The target is a STAS/SEC14 domain-containing protein from Flavobacteriaceae.

Target sequence: MKFEESKNIIEFVHKKIQLPFGRFFICEDFVVAELNQEIHVDWLTIQKIAHMIIEQYGTSKKIGFISNKVNSYSIDPFVWVTFSKEYDFIESTAIIWYNNAGFMSATLEKMFLKNNVKLCESLEEAIHWVLSSEEIKN

Starting binder, a nanobody numbered sequentially along its chain: EVQLVESGGGLVQPGGSLTLSCAASGFTFSDNGMAWYRQAPGKKRELVAYISIKGDAYYMKSVKGRFTISRDNAKNSVYLQMNSLRAEDTAVYYCAAIFPYEPDDYWGQGTLVTVSS

Computed backbone of the complex, before any changes:
């Protein structure tokens, strides 16, 4: 389910940011990413997302990241090795999948991520997971 | 036209210091983030430091505590103070203007930093 079509649009104060490769919902302690259909996510895409997050949250706060795979796209999973080496502002990650292809992609991405990662089947599960982190609660 | 001109690169011994400067023109300097990237021979370009619109600084782990990014909005300039330099810091250093809410960023031509005995 898309974030805007869920009751979370009412429950969580957020700002919507539209980029050419996807849309992002900036909440107080987490961000929801919904990338566009049939794009290829490479390191430059990830850097752009990382810089946008730094501008929104500053450099002293750790947040949750929710990858809501409502669209089909490809990703070089090695970008997550580089991300974990270069950035430390993500405390926990949830990846929401809706079909077998999405599940397989999410499973591969989890193998490359360095932070706490959960594969989720809904926005509610993903939000609960990222907000359960002790560092985000504080 | 957007222009970013780096300066201050050169040859330095391990443990030494350098200050890189980047002069910007052709855009409203205070409306975007600024960054330093570097690219060593045969390696991918990597972020070194980023300074946000609000002045918050972010550093890659290997340079944190040794490098300091700063900006002077009155002079349309961004700086990178590099201390305790190591051989692995040898690279071409690029200044970038980062527009976090727009598709494109802008890049300078680079300045070479060589750390060698």
């Amino acid at each position: 389910m898309k974030f805007e079509e869920s009751k979370n649009i009412i429950e969580f104060v957020h700002k919507k940011i539209q980029l050419p490769f996807g849309r992002f919902f900036i909440c107080e302690d987490f961000v929801v990413a919904e990338l566009n259909q049939e794009i290829h996510v490479d390191w430059l895409t990830i850097q752009k997302i990382a810089h946008m997050i730094i501008e929104q949250y500053g450099t002293s706060k750790k947040i949750g990241f929710i990858s809501n795979k409502v669209n089909s796209y490809s990703i070089d999973p090695f970008v997550w090795v580089t991300f974990s080496k270069e950035y430390d502002f993500i405390e926990s990650t949830a990846i929401i999948w809706y079909n077998n292809a999405g599940f397989m992609s999410a499973t591969l991405e989890k193998m490359f991520l360095k932070n706490n990662v959960k594969l989720c089947e809904s926005l509610e599960e993903a939000i609960h997971w990222v907000l359960s982190s002790e560092e985000i609660k504080n | 036209e957007v222009q970013l001109v780096e300066s201050g690169g050169g040859l330095v011994q391990p443990g030494g210091s350098l200050t890189l400067s980047c002069a910007a023109s052709g855009f409203t300097f205070s409306d975007n983030g600024m960054a330093w990237y570097r690219q060593a021979p045969g390696k991918k370009r990597e972020l070194v430091a980023y300074i946000s619109i609000k002045g918050d600084a972010y550093y890659m782990k290997s340079v944190k505590g040794r490098f300091t990014i700063s900006r002077d909005n009155a002079k349309n300039s961004v700086y990178l103070q590099m201390n305790s330099l190591r051989a692995e810091d040898t690279a071409v250093y690029y200044c970038a203007a980062i527009f976090p809410y727009e598709p494109d960023d802008y890049w300078g031509q680079g300045t070479l930093v060589t750390v060698s005995s």

All structures and binding outcomes here are predicted by computation rather than measured.

The starting design is the first parent, meaning the best design so far. In its CDR3, Tyr101 packs against target Ile17 and Met52 and hydrogen-bonds to Gln56, while Asp104 grazes target Lys48. Would you estimate that Tyr101 to Val with Asp104 to Trp strengthens, weakens or preserves binding?

The pair greatly weakens predicted binding, so the parent stays. The mutant cannot be placed reliably on the target. Valine lacks tyrosine's reach and hydroxyl, but the bulky tryptophan could also be responsible.

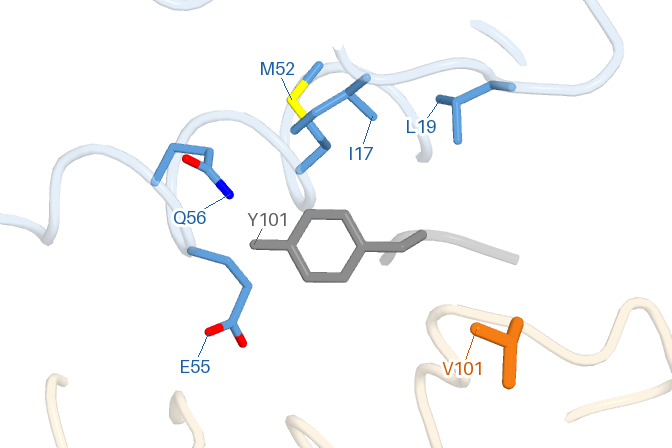
Tyr101 to Val, overlaid on the parent's pose, with the old side chain gray, the new one orange, and target Ile17, Met52 and Gln56 among the blue residues. The close-ups each come from a single predicted structure, whose polar contacts are dashed; some don't hold up in repeat predictions, and the text doesn't count them.

Binder Pro103, in CDR3, rests on Pro20 in a target loop. Following Pro103 to Leu, how does binding compare with the parent's?

The mutant is predicted to bind better and becomes the parent. Leucine touches both target Pro20 and Phe21, probably burying more of this hydrophobic loop than the compact proline can.

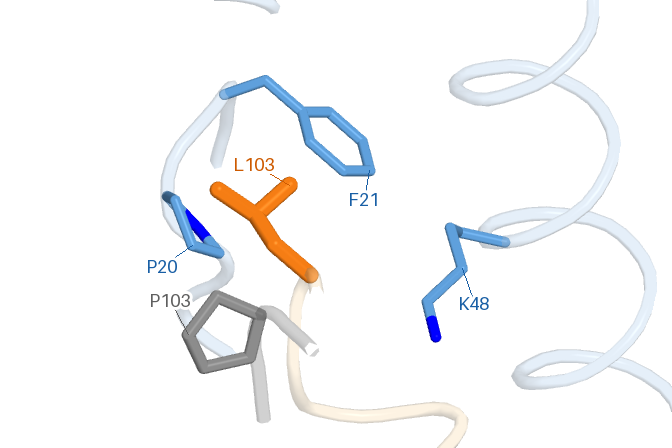
Pro103 to Leu beside target Pro20 and Phe21.

Binder Tyr101 now contacts target Ile17, Leu19, Met52 and Gln56, and the backbone of binder Glu102 hydrogen-bonds to target Lys48. If Tyr101 to Gly and Glu102 to Ser were the only differences from the parent, would binding remain the same?

No, it is predicted to fall sharply, and both edits are dropped. No dependable bound structure emerges. Stripping the aromatic ring from a hydrophobic patch is a plausible cause, though the two edits are not separated.

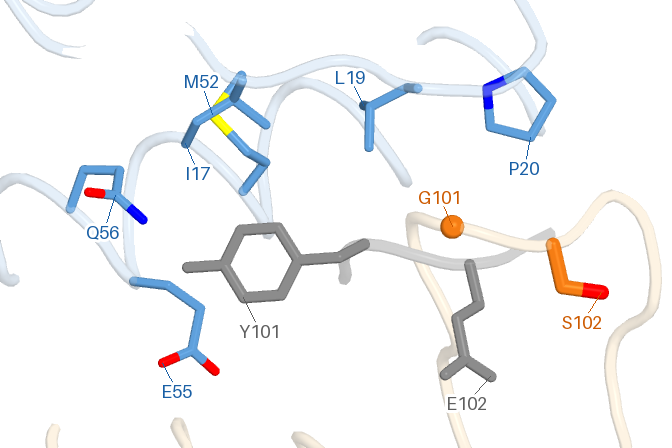
Tyr101 to Gly and Glu102 to Ser near target Ile17, Leu19 and Met52.

In CDR2, binder Asp56 only brushes the target loop at Gly58 and Thr59. How does Asp56 to Glu affect the thermodynamic favorability of binding?

It is essentially unaffected in the prediction, and Asp56 stays. Glutamate makes the same glancing contacts, suggesting that this edge position tolerates a longer acid.

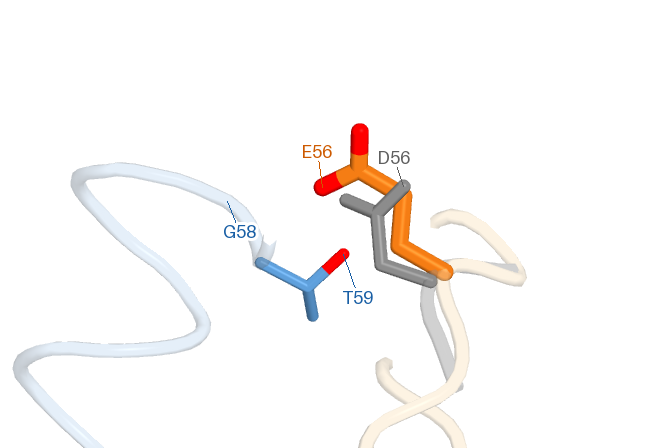
Asp56 to Glu beside target Gly58 and Thr59.

Binder Pro100, in CDR3, lies against a target helix at His51, Met52 and Glu55, while Tyr101 reaches target Ile17, Leu19, Met52 and Gln56. What is your estimate for Pro100 to Thr with Tyr101 to Ile: stronger, weaker or unchanged binding?

Much weaker, by this estimate, and neither edit is kept. The binder's placement becomes uncertain. Two side chains branched near the backbone may distort the loop, and this is another poor result for a mutant lacking Tyr101.

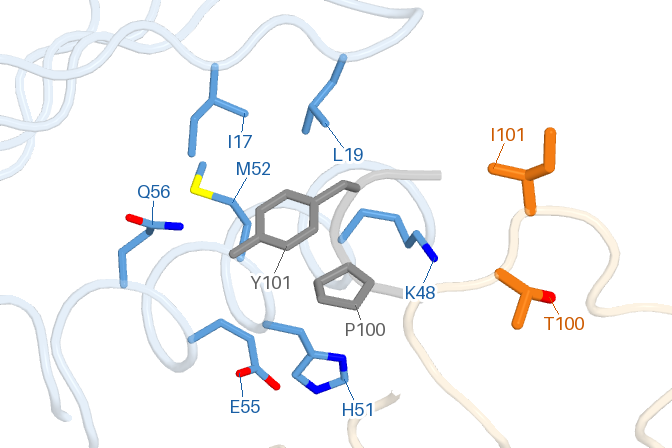
Pro100 to Thr and Tyr101 to Ile, overlaid on the parent's pose near target Ile17, Leu19, His51 and Met52.

Binder Ser52, in CDR2, sits just within reach of target Ile54 and Glu55. After Ser52 to Leu, how does the mutant compare with the parent?

It is predicted to bind worse, so serine stays. Leucine packs against target Ile54, Glu55 and Thr59, but binder Ile53 loses its backbone hydrogen bond to target Glu55, binder Tyr50 leaves target His51, and binder Tyr58 loses its bond to the backbone of target Glu86. Binder Glu46 also nears the like-charged Glu86. The added bulk seems to push its neighbors out of position.

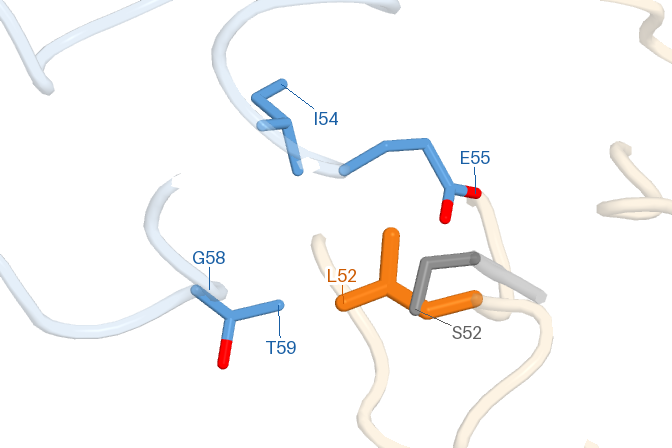
Ser52 to Leu beside target Ile54, Glu55 and Thr59.

Binder Asp105, in CDR3, forms a salt bridge with target Lys48. If Asp105 to Tyr were the only edit, would binding stay the same?

No, predicted binding drops steeply, and the parent stands. No trustworthy pose is found. Neutral tyrosine cannot replace the charge pairing, which probably helps anchor CDR3 to the helix.

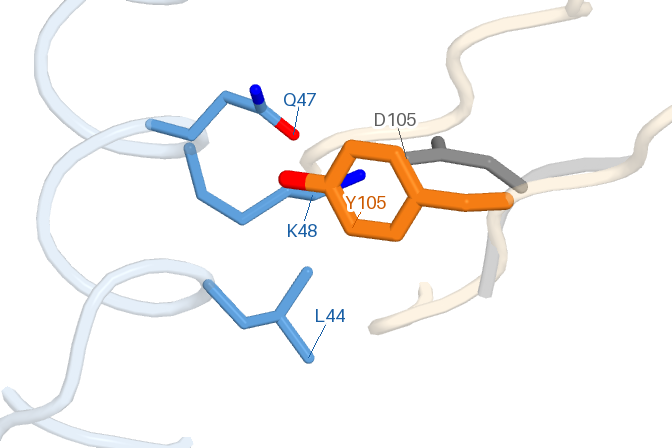
Asp105 to Tyr, overlaid on the parent's pose near target Leu44, Gln47 and Lys48.

Binder Tyr50, in CDR2, lies against target His51 and Ile54 and hydrogen-bonds to Glu55. What does Tyr50 to Met do to the favorability of binding?

The computed favorability goes far down, and tyrosine is retained. The modelled complex is too uncertain to read contacts from. Methionine is hydrophobic but has neither ring nor hydroxyl, so hydrophobicity alone appears insufficient here.

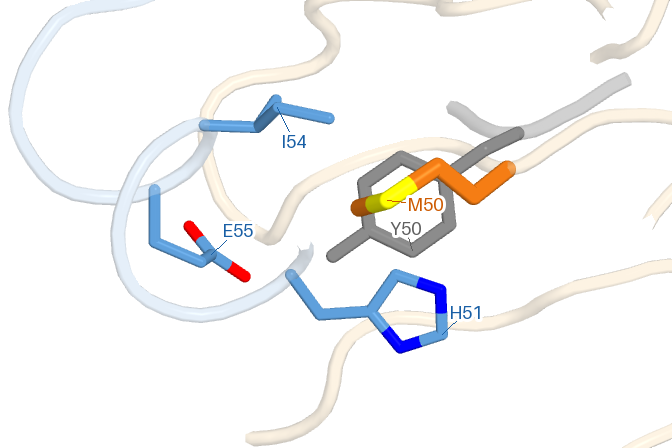
Tyr50 to Met beside target His51, Ile54 and Glu55.

With binder Tyr50 still on target His51, Ile54 and Glu55, would you expect Tyr50 to Asn to strengthen, weaken or preserve binding?

It weakens binding greatly, by this estimate, and is discarded. Again there is no reliable pose. Asparagine can form hydrogen bonds, but is probably too short to reach target Glu55 while covering the helix.

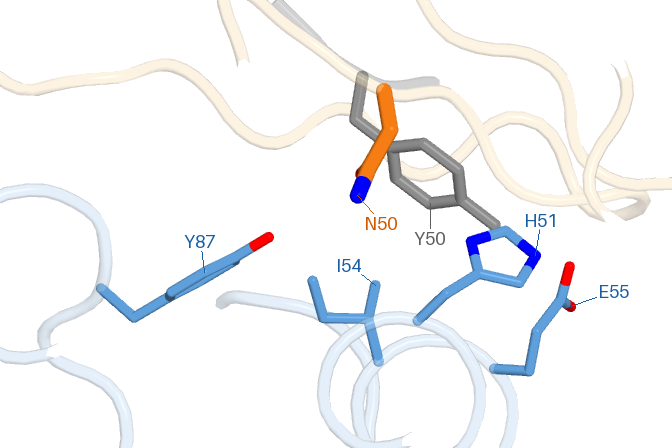
Tyr50 to Asn near target His51, Ile54, Glu55 and Tyr87.

Binder Asp56 still skims target Gly58 and Thr59. Following Asp56 to Asn, how does binding compare with the parent's?

Predicted binding is worse, so aspartate remains. Asparagine does sit more closely against target Gly58. Since glutamate is tolerated, the negative charge may matter, although the contacts show no charged partner to explain it.

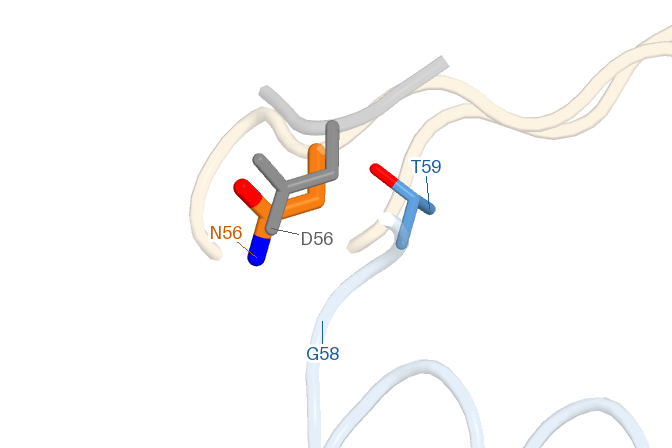
Asp56 to Asn beside target Gly58 and Thr59.

Tyr50 to Lys puts a positive charge where the binder's ring meets target His51, Ile54 and Glu55. With this as the only difference, would binding remain the same?

No, a large decrease is predicted, and the parent is unchanged. Lysine could in principle pair with target Glu55, but no convincing complex results. Together with the methionine and asparagine mutants, this suggests that the site needs tyrosine's combination of flat packing surface and hydrogen bonding.

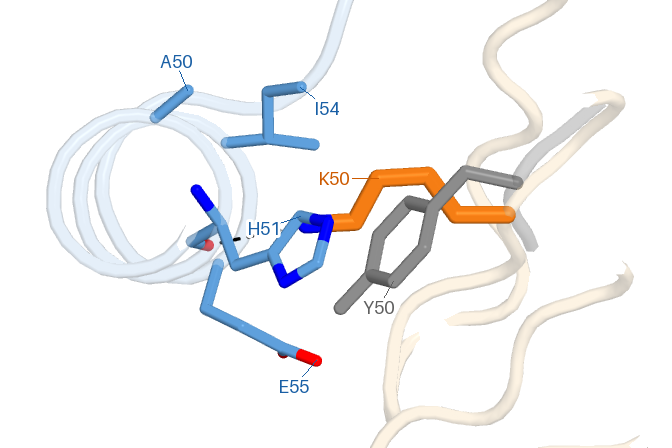
Tyr50 to Lys beside target His51, Ile54 and Glu55.

Binder Tyr58, in CDR2, packs against target Ile54, Thr59, Glu86 and Tyr87, and hydrogen-bonds to the target backbone from Glu86 to Asp88 and to the Asp88 side chain. How does Tyr58 to Met affect the favorability of binding?

It goes up in the prediction, and this mutant becomes the parent. Methionine keeps target Ile54 and Tyr87 but gives up the hydrogen bonds, and binder Tyr101 loses touch with target Met52. Meanwhile, binder framework residues Met60 and Lys61 settle against target Glu86, with Lys61 adding a backbone hydrogen bond. A slimmer, flexible side chain may let the framework approach more closely.

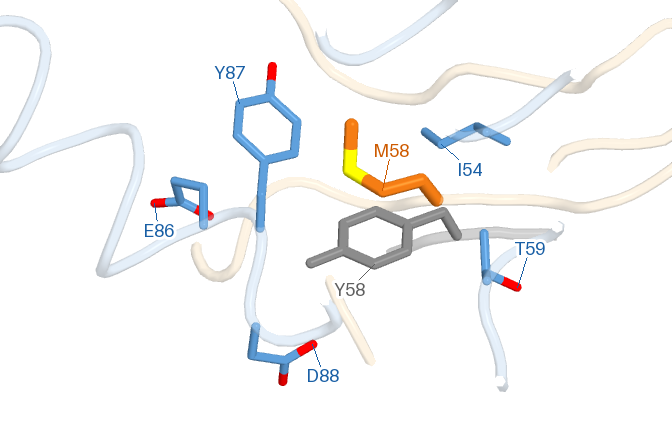
Tyr58 to Met near target Ile54, Glu86, Tyr87 and Asp88.

Binder Met58 now rests on target Ile54 and Tyr87. By your estimate, does Met58 to Leu strengthen, weaken or preserve binding?

It weakens predicted binding, so methionine stays. Leucine holds target Tyr87 but loses Ile54, and binder Met60 and Lys61 lose contacts with target Lys85 and Glu86. Gains elsewhere, including a backbone hydrogen bond from binder Ala57 to target Thr59, apparently do not compensate. The shorter, branched side chain may span this site less well.

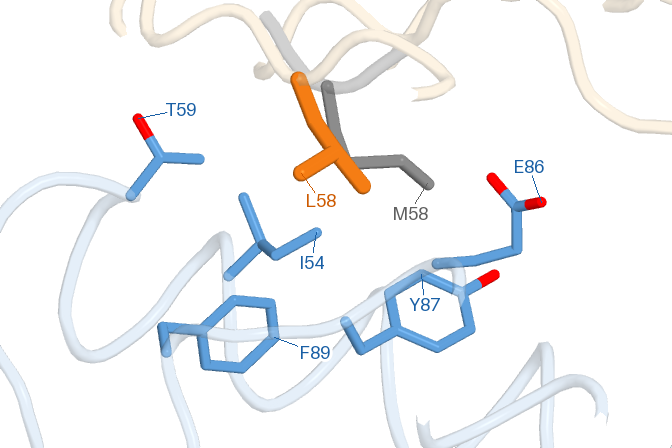
Met58 to Leu near target Ile54, Thr59, Glu86 and Tyr87.

Binder Ile53, in CDR2, packs against target Glu55 and also hydrogen-bonds to it through its own backbone. After Ile53 to Asn, how does the mutant compare with the parent?

It is expected to bind worse and is set aside. The backbone bond survives and binder Tyr101 regains target Met52, but the packing on Glu55 disappears. Isoleucine probably covers the glutamate's nonpolar stem better than a polar amide does.

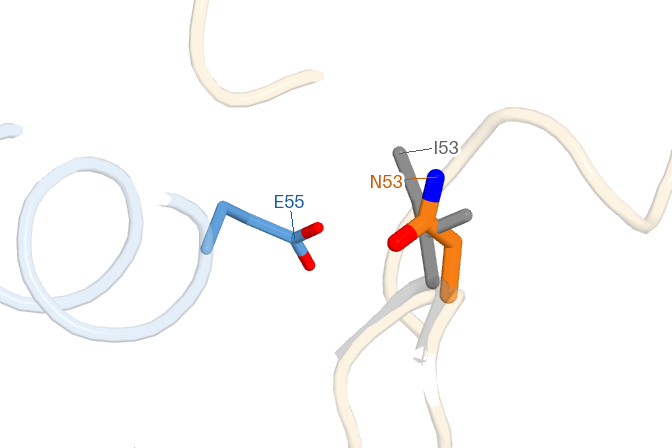
Ile53 to Asn beside target Glu55.

In CDR3, the backbone of binder Phe99 hydrogen-bonds to target Lys48, while Pro100 now only grazes target Leu19 and Lys48. If Phe99 to Lys and Pro100 to Leu were the only differences, would binding remain the same?

No, it is predicted to increase, and both edits pass into the parent. Lys99 keeps the backbone bond, and Leu100 packs against target His51, Met52 and Glu55. Fuller coverage of the helix is a plausible reason, but neither edit is tested alone.

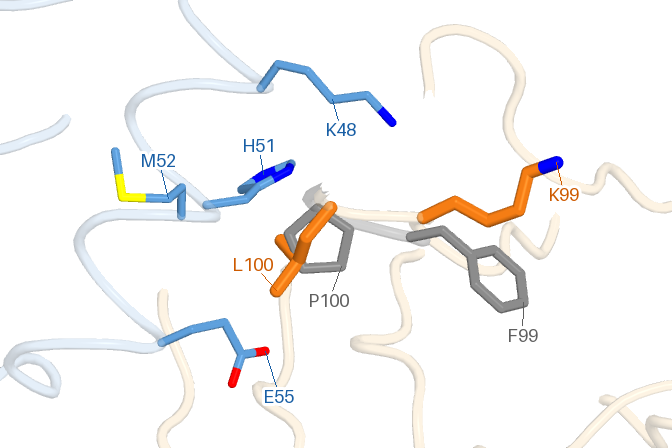
Phe99 to Lys and Pro100 to Leu near target Lys48, His51, Met52 and Glu55.

Binder Met58 still contacts target Ile54 and Tyr87. How is the favorability of binding affected by Met58 to Ile?

The computed favorability falls a long way, and methionine is kept. Isoleucine touches the same two residues, and binder Asp56 gains target Thr59, but binder Met60 and Lys61 lose their hold on target Glu86. As with leucine, branching may keep the framework from seating, though the contacts do not fully explain the size of the loss.

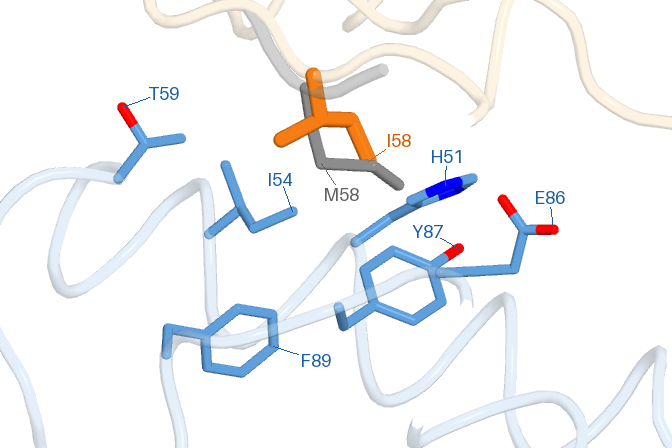
Met58 to Ile near target Ile54, Glu86 and Tyr87.

In CDR3, binder Ile98 lightly touches target Lys48 and His51, while Leu100 covers target His51, Met52 and Glu55. Would you estimate that Ile98 to Leu with Leu100 to Trp strengthens, weakens or preserves binding?

The pair weakens it greatly, by this estimate, and the parent stands. Leu98 packs against target His51, while Trp100 leaves that residue, keeps Met52 and Glu55, and extends to target Ile17 and Leu19. Binder Tyr101 loses Leu19, so the large indole may be crowding it, although the edit at 98 could contribute.

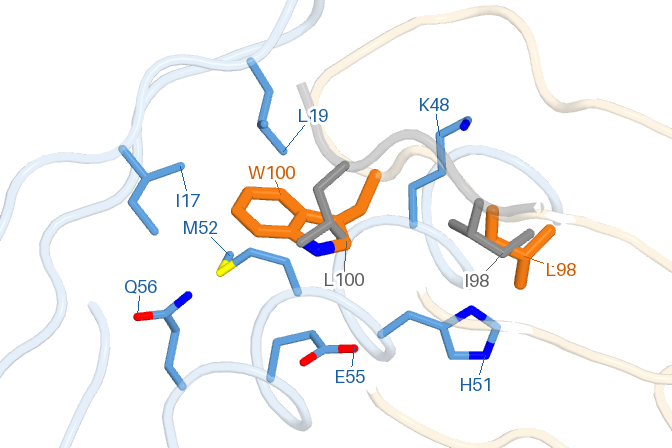
Ile98 to Leu and Leu100 to Trp near target Ile17, Leu19, His51 and Met52.

The best design overall carries Tyr58 to Met, Phe99 to Lys, Pro100 to Leu and Pro103 to Leu. It is predicted to bind far better than the start, with a confidently modelled interface.

Final sequence: EVQLVESGGGLVQPGGSLTLSCAASGFTFSDNGMAWYRQAPGKKRELVAYISIKGDAMYMKSVKGRFTISRDNAKNSVYLQMNSLRAEDTAVYYCAAIKLYELDDYWGQGTLVTVSS

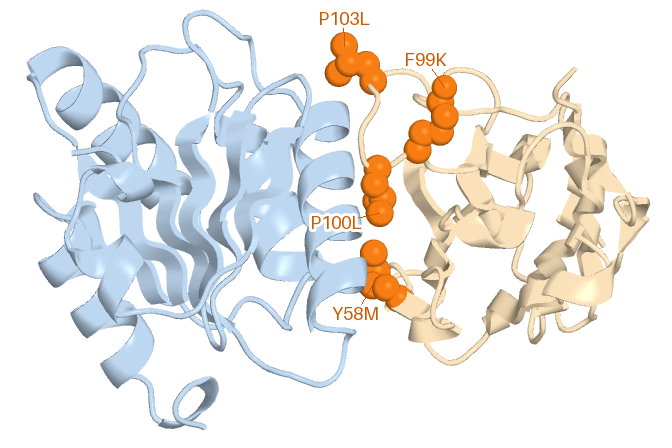
The final complex, with the target pale blue, the binder pale orange and the side chains that differ from the start as orange spheres.

Against this target, the predictions favor a binder that grips the helix from Gln47 to Glu55. Binder position 50 needs tyrosine to cover target His51 and Ile54 and bond to Glu55, supported by a hydrophobic Ile53. Target Lys48 is best met by an acid at binder position 105, along with backbone hydrogen bonds from positions 99 and 102.

Around that core, the predictions favor hydrophobic side chains of particular shapes: Leu103 on target Pro20 and Phe21, Tyr101 on the target strand at Ile17 and Leu19, and Leu100, accompanied by Lys99, on the helix. The evidence for positions 99 to 101 comes only from paired edits. At binder position 58, unbranched methionine suits target Ile54 and Tyr87 and appears to let Met60 and Lys61 reach target Glu86. The binder edits to avoid, by these predictions, are replacing Tyr50 or Tyr101, removing the charge at 56 or 105, making 53 polar, branching at 58, and adding bulk such as leucine at 52 or tryptophan at 100 alongside Leu98.